Client: The target is a bacterial PaaI family thioesterase: MPATNLNFDEYLVGFRKLIGLNLLELQEGSAMMELEIGAEHLNSQGSIHGGIMATMIDHAGGMAGCLCQETGRIRKAVTLSLTTSFLAPAAEGKIMATGRKRPGGRRIFVSTVEITDVTGKLLAVGEATYRYIKDQRSVDRIQESE

The starting minibinder is: SEERQRLAEEFKRRTAAIVAAALRGEDLSGLMSDAAEVLGVKLTPEQREELMALARKVVAHGVRRGRTRAQIEQVLEVSLYIHLAAIRNQ

Structure prediction before any mutation:
């Protein structure tokens, strides 16, 4: 049974765990996720795959919009679009994706994300658009049959 | 439901205990196993070590950033839940 205030289990299939993406900060409107670069993240040229950075941007941007501070609940969302600009390579160490939700609508939100290394050097920037969704488990047959 | 509410409150309590122990530099192994059991997850030794390292990282980061204990507890609750749910779905 998942915790009732944390509705992540289907949304958080093992991909985050597989690549080692860890949530270290979460507030209403912002989130920060960390990745320790390992060999599994590198392309054939020894730099982190752009796809890994895009994944970090997608997840940090989505998390930035998901916490309702008042209730402590986490809302589910799906990505509608993602734009990433890769500004500098990285081959080792920790990198951080910091997402910030932009003010706006009720069902759709936009987040901006920056990826930096431990010195504060900007490695990538992104913008992503998300739509809040209902929990798929809310169509539970038990509710309808009873 | 009352059962889900009770489990959520229990998990929150177990997470708070982990934060308190980490702040005191105490061993987290029993506390981590207890938290996982609330969600029906039995950890391998390797999984437990990974989650203990995660918890220490979250707490150390929060302290460094001047976060309140409550803020650290909230982040760790979410962070642990993500990893435990992934393990449960394997």
């Amino acid at each position: 049974m998942p915790a009732t205030n944390l509705n992540f289990d289907e949304y958080l299939v093992g991909f985050r765990k597989l690549i080692g993406l860890n949530l270290l900060e979460l507030q209403e409107g912002s989130a920060m996720m960390e990745l320790e670069i390992g060999a599994e993240h590198l392309n054939s040229q020894g730099s982190i795959h752009g796809g890994i950075m895009a994944t970090m941007i997608d997840h940090a941007g989505g998390m930035a919009g998901c916490l309702c501070q008042e209730t402590g609940r986490i809302r589910k969302a799906v990505t509608l679009s993602l734009t990433t600009s890769f500004l500098a390579p990285a081959a080792e160490g920790k990198i951080m994706a910091t997402g910030r939700k932009r003010p706006g609508g009720r069902r759709i939100f936009v987040s901006t994300v920056e990826i930096t290394d431990v010195t504060g050097k900007l490695l990538a920037v992104g913008e992503a658009t998300y739509r809040y969704i209902k929990d798929q488990r809310s169509v539970d047959r038990i509710q309808e049959s009873e | 439901s009352e059962e889900r509410q009770r489990l959520a409150e229990e998990f929150k309590r177990r997470t708070a205990a982990i934060v308190a122990a980490a702040l005191r530099g105490e061993d987290l192994s029993g506390l981590m196993s207890d938290a996982a059991e609330v969600l029906g997850v039995k950890l391998t030794p390797e999984q437990r070590e990974e989650l203990m390292a995660l918890a220490r990282k979250v707490v150390a980061h929060g302290v460094r950033r001047g976060r309140t204990r409550a803020q650290i507890e909230q982040v760790l609750e979410v962070s642990l839940y993500i990893h435990l749910a992934a393990i449960r779905n394997q």

Consultant: All structures and binding effects here are model predictions, not experimental findings.

Client: The first trial is V78E. In the binder's helix 4, V78 packs against target L23 and L26. Does the replacement hurt binding?

Consultant: Yes, predicted binding suffers, so V78 stays. The glutamate still meets both leucines and reaches target I74, but the binder shifts. A charge is probably costly among these hydrophobic side chains.

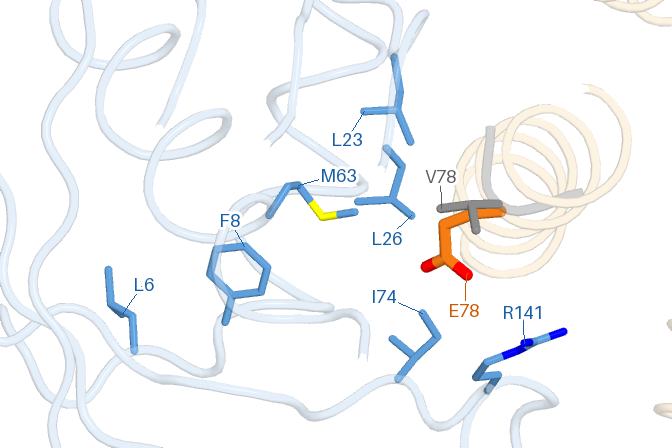
V78E near target L23, L26 and I74, with the old side chain gray, the new one orange and target residues blue. These views use one predicted model apiece and draw its polar contacts as dashes; the text goes by what most predictions agree on, which may be fewer bonds.

Client: Binder loop residue R67 forms a salt bridge with target E25. After R67K, does the binder attach better?

Consultant: Yes, it is predicted to attach better, making this the best design so far. Lysine keeps the bridge, lies against E25 and hydrogen-bonds to target Q27. Its slimmer tip may fit better while supplying the same charge.

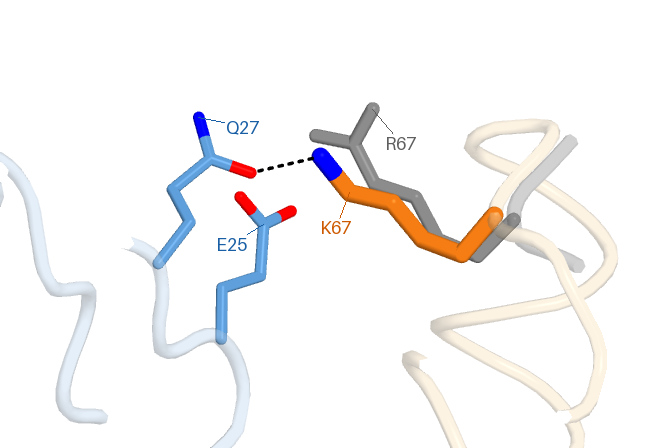
R67K with target E25 and Q27.

Client: S79, in binder helix 4, hydrogen-bonds to the backbone of target L23. Does S79N lose or gain affinity?

Consultant: It gains predicted affinity and is carried forward with R67K. Asparagine keeps the bond and also packs against L23, which likely makes a snugger fit. Binder I82 picks up target V13, while binder R4, V78 and Y81 lose touch with target T4, L26 and A3, respectively.

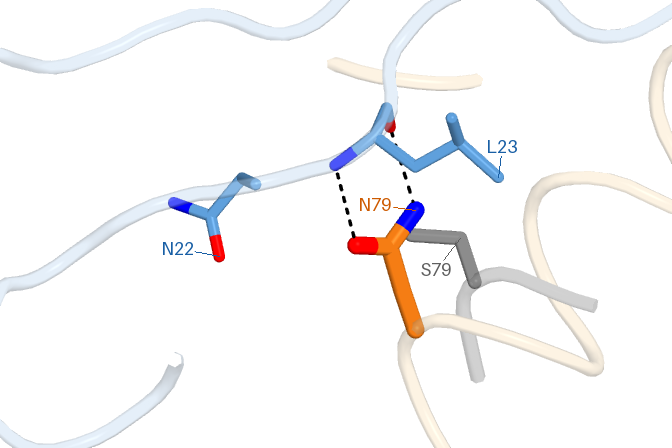
S79N with target N22 and L23.

Client: L54, in binder helix 3, rests on target N22. Is complex formation favored or disfavored by L54F?

Consultant: Strongly disfavored in the prediction, so leucine remains. Phenylalanine still meets N22, and binder A8 and F11 gain contact with target A3 and L6, but binder K57 leaves target L24. The rigid ring may be too bulky for helix 3 to sit properly.

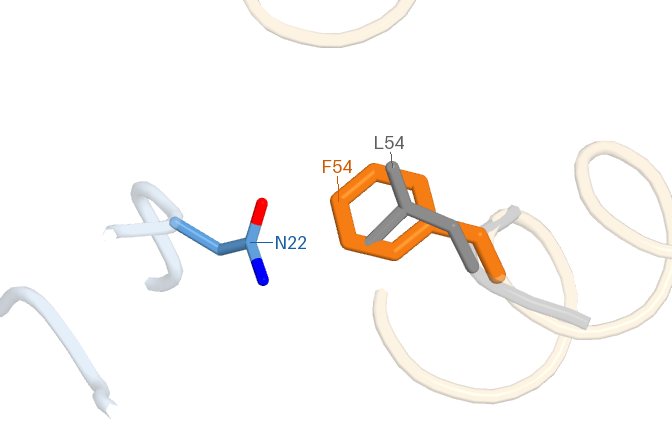
L54F with target N22.

Client: K57, in that helix, lies against target L24 and forms a salt bridge with E34, close to the target's positive K94. Does K57E undermine the best design so far?

Consultant: Yes, it severely undermines predicted binding and is dropped. Glutamate pairs with K94, and binder H83 gains a hydrogen bond to target K17, but position 57 loses L24 and faces E34 with a like charge. Pairing with E34 and covering L24 seem to matter more than pairing with K94.

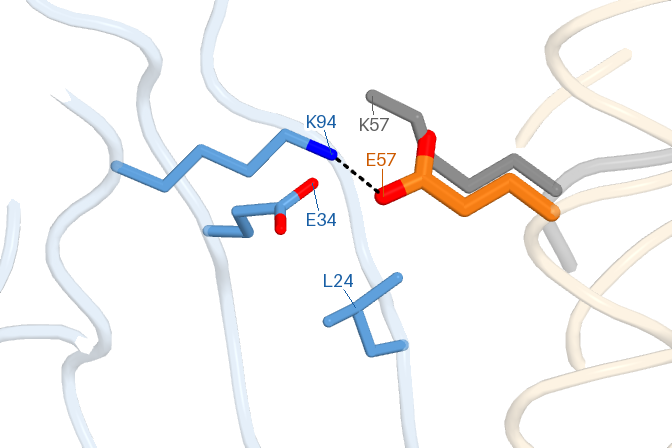
K57E with target L24, E34 and K94.

Client: A86, in binder helix 4, touches target K17. With A86V, would the complex be more or less stable?

Consultant: About equally stable by prediction, so alanine stays. Valine touches target V13 as well as K17, and binder H61 reaches target M32. There appears to be room, but the added contact brings no clear benefit.

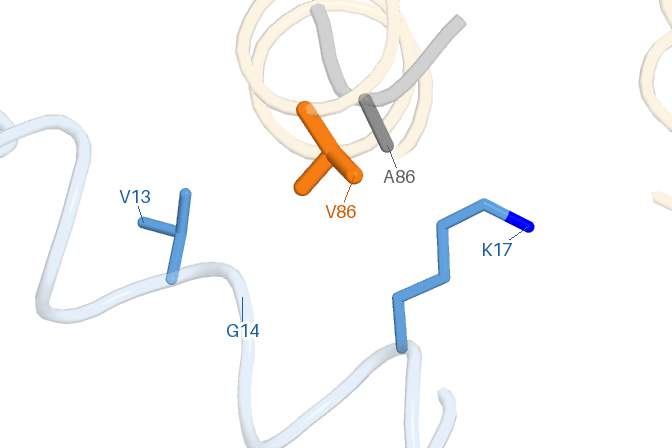
A86V with target V13, G14 and K17.

Client: H61, in binder helix 3, packs against target L24 and E25 and hydrogen-bonds to E25. Does H61Q hurt binding?

Consultant: Yes, predicted binding is far weaker, and histidine is kept. The binder adopts a different pose, with glutamine bonding to target Q27 instead. The ring's combination of flat packing surface and hydrogen bonding probably helps fix the helix on the target strand.

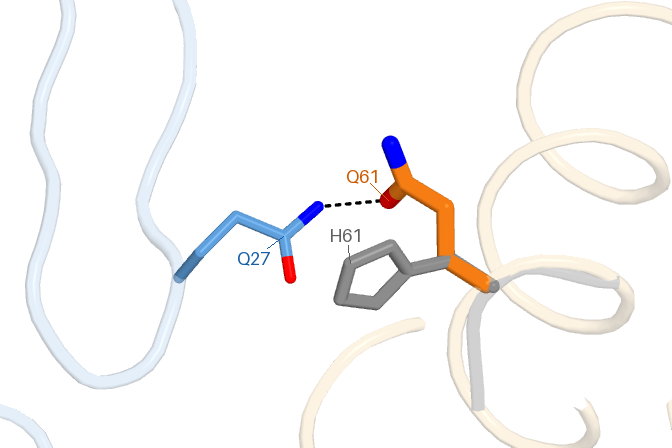
H61Q with target Q27, the old binder laid onto the new pose.

Client: R65, also in helix 3, lies against target E25 and forms a salt bridge with it. After R65H, does the binder attach better?

Consultant: No, it is expected to attach less well, so arginine stays. Histidine, shorter and mostly neutral, finds no lasting partner, probably lacking the reach and charge for E25. The binder shifts: its V78 and A86 meet target I74 and V13, while its I82 leaves target R16.

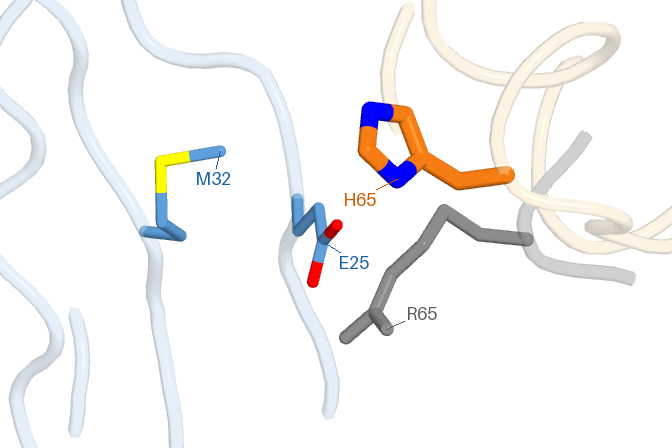
R65H with target E25 and M32.

Client: Back at binder K57, with its contacts to target L24 and E34, does K57D lose or gain affinity?

Consultant: It loses predicted affinity and is set aside. Short aspartate makes no stable contact with the target. Both acidic replacements give up L24 and the E34 bridge, which suggests this site needs a long, positive side chain.

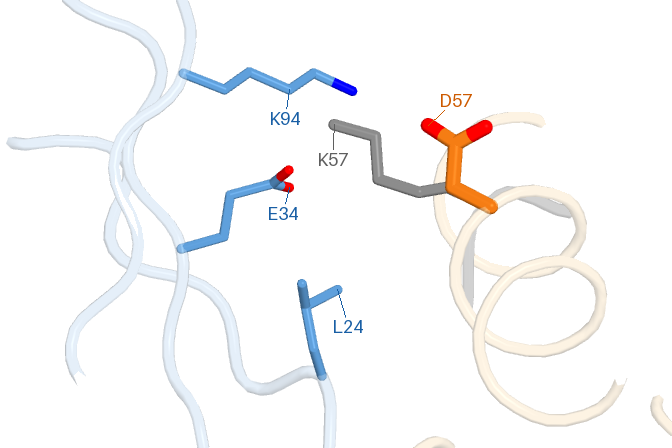
K57D with target L24, E34 and K94.

Client: Binder N79 packs against target L23 and bonds to its backbone. Is complex formation favored or disfavored by N79M?

Consultant: Heavily disfavored in the model, so asparagine remains. Methionine only grazes L23, and the binder shifts. Its V78 trades target L23 for L26 and its A86 gains V13, while its Y81 and I82 lose target F8 and R16. The likely cause is the missing backbone hydrogen bond, which serine and asparagine both provide.

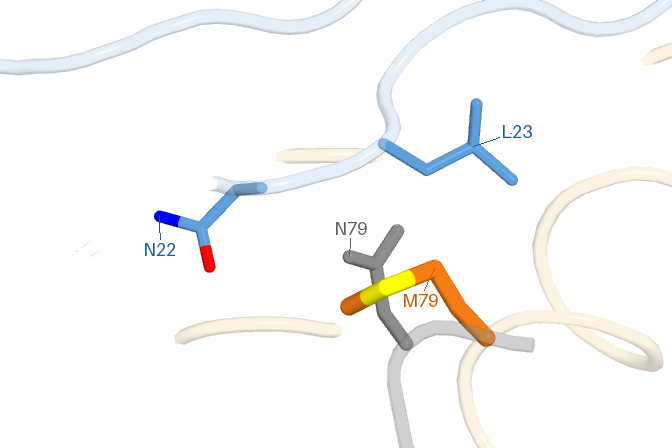
N79M with target N22 and L23.

Client: V58, in binder helix 3, only brushes target L23. Does V58A undermine the best design so far?

Consultant: Yes, it weakens predicted binding and is not kept. Alanine has no persistent target contact, and binder L54 and K57 lose their packing against target N22 and L24. Valine may serve mainly to support those neighbors.

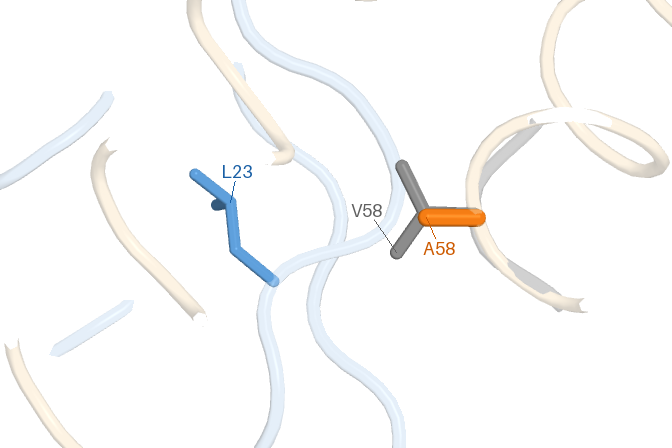
V58A with target L23.

Client: If R65A replaced the binder arginine that pairs with target E25, would the complex be more or less stable?

Consultant: Less stable, the prediction says, so R65 stays. Alanine hardly reaches E25 and cannot form a salt bridge. As with histidine, losing that pairing is the likely cost.

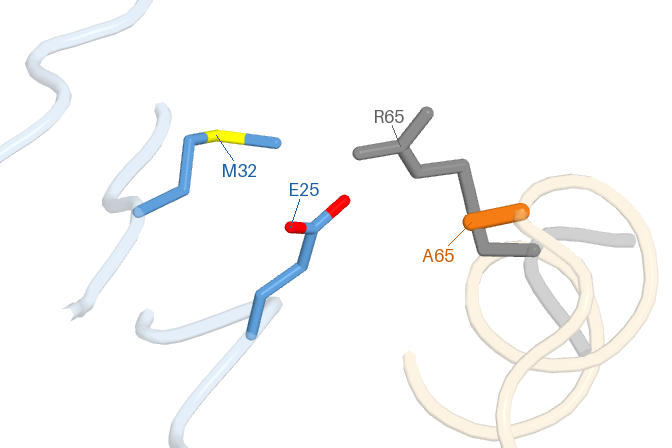
R65A with target E25 and M32.

Client: R65E puts an acid in place of that same partner of target E25. Does it hurt binding?

Consultant: Yes, predicted binding falls sharply, and it is discarded. The binder takes another pose, with no sustained target contact from the glutamate. All the replacements here remove the bridge, and this one probably adds repulsion from E25.

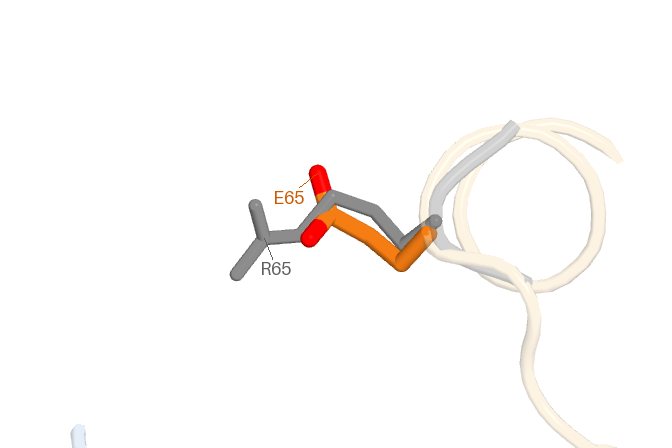
R65E with the old binder laid onto the new pose and no target residue close enough to draw.

Client: Q74, in binder helix 4, packs against L67 in a target loop. After Q74L, does the binder attach better?

Consultant: Yes, it is predicted to attach better, so Q74L joins R67K and S79N in the best design so far. Leucine keeps L67 and adds target L26. A nonpolar side chain probably suits these leucines better than a polar amide does.

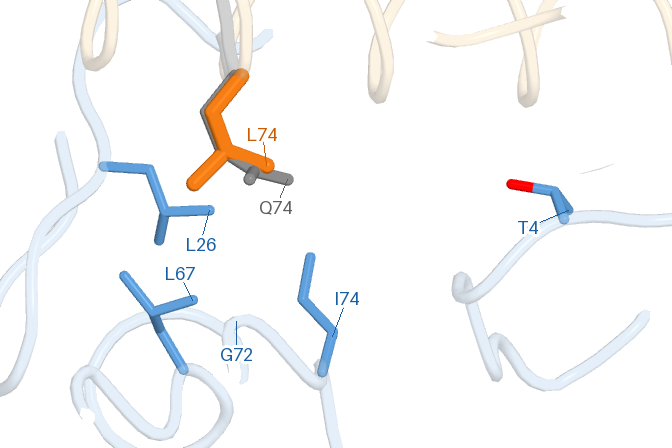
Q74L with target L26, L67 and I74.

Client: Y81, in binder helix 4, lies against P2, L6 and F8 near the target's N-terminus. Does Y81L lose or gain affinity?

Consultant: Neither, in the prediction, and tyrosine stays. Leucine retains only F8, the binder shifts, and its V78 loses F8. The contacts do not explain why these losses cost so little.

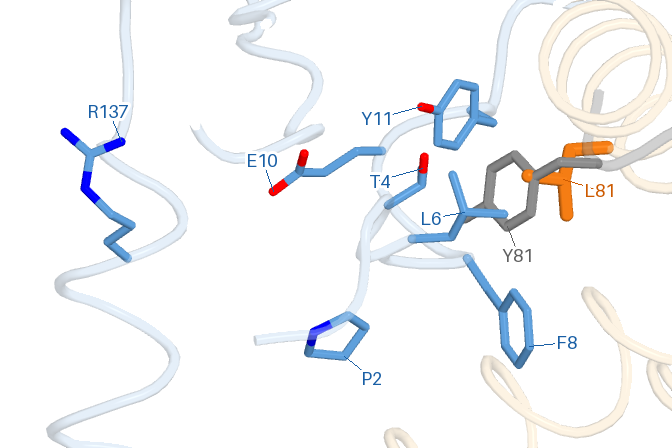
Y81L with target P2, L6 and F8.

Client: R88, in binder helix 4, has no regular contact with the target. Is complex formation favored or disfavored by R88M?

Consultant: Neither; predicted formation is essentially unaffected, and arginine remains. Methionine finds no lasting partner either, so the position probably contributes little to the interface.

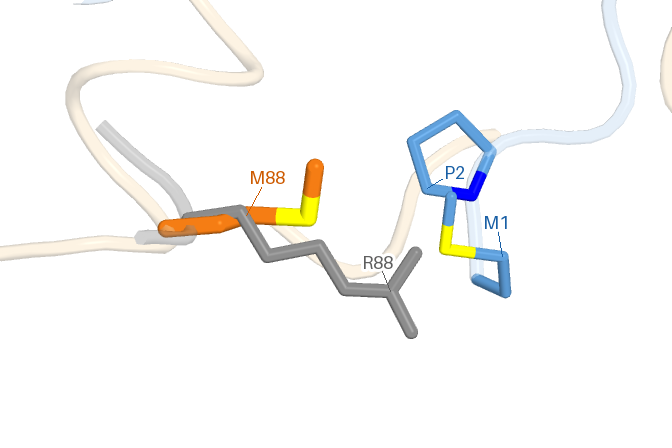
R88M with target M1 and P2.

Client: Which design comes out best overall?

Consultant: The one with R67K+S79N+Q74L. It is predicted to bind far better than the start, and its interface is modelled with confidence. Its sequence is: SEERQRLAEEFKRRTAAIVAAALRGEDLSGLMSDAAEVLGVKLTPEQREELMALARKVVAHGVRRGKTRAQIELVLEVNLYIHLAAIRNQ

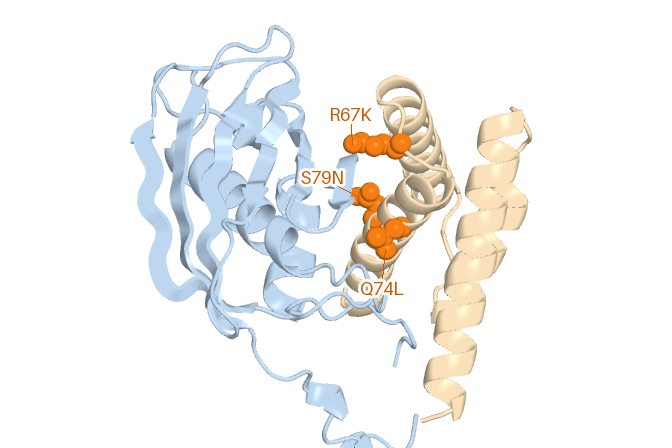
The whole final complex, with the target pale blue, the binder pale orange and side chains that differ from the start as orange spheres.

Client: What does this target want from a binder?

Consultant: The predictions favor binder helices 3 and 4 laid against the target strand from N22 to Q27. Around target E25, they favor positive side chains, the binder's R65 and K67, together with the H61 ring. Binder K57 supplies a long, positive partner for target E34. Position 79 needs a compact hydrogen-bonding side chain for the target's L23 backbone, with asparagine preferred to serine.

The hydrophobic patch of target L23, L26 and L67 favors nonpolar side chains, such as binder L74 and V78, while L54 and V58 appear to seat helix 3. Binder V75, I82, H83 and the bridge from E50 to target K17 also contribute contacts, but are untested. Positions 81, 86 and 88 tolerate the replacements tried, without predicted gain.

The predictions argue against acids at binder positions 57, 65 and 78, a bulky ring at 54, trimming 58 to alanine, swapping the ring at 61 for glutamine, and giving up either the salt bridge at 65 or the backbone hydrogen bond at 79.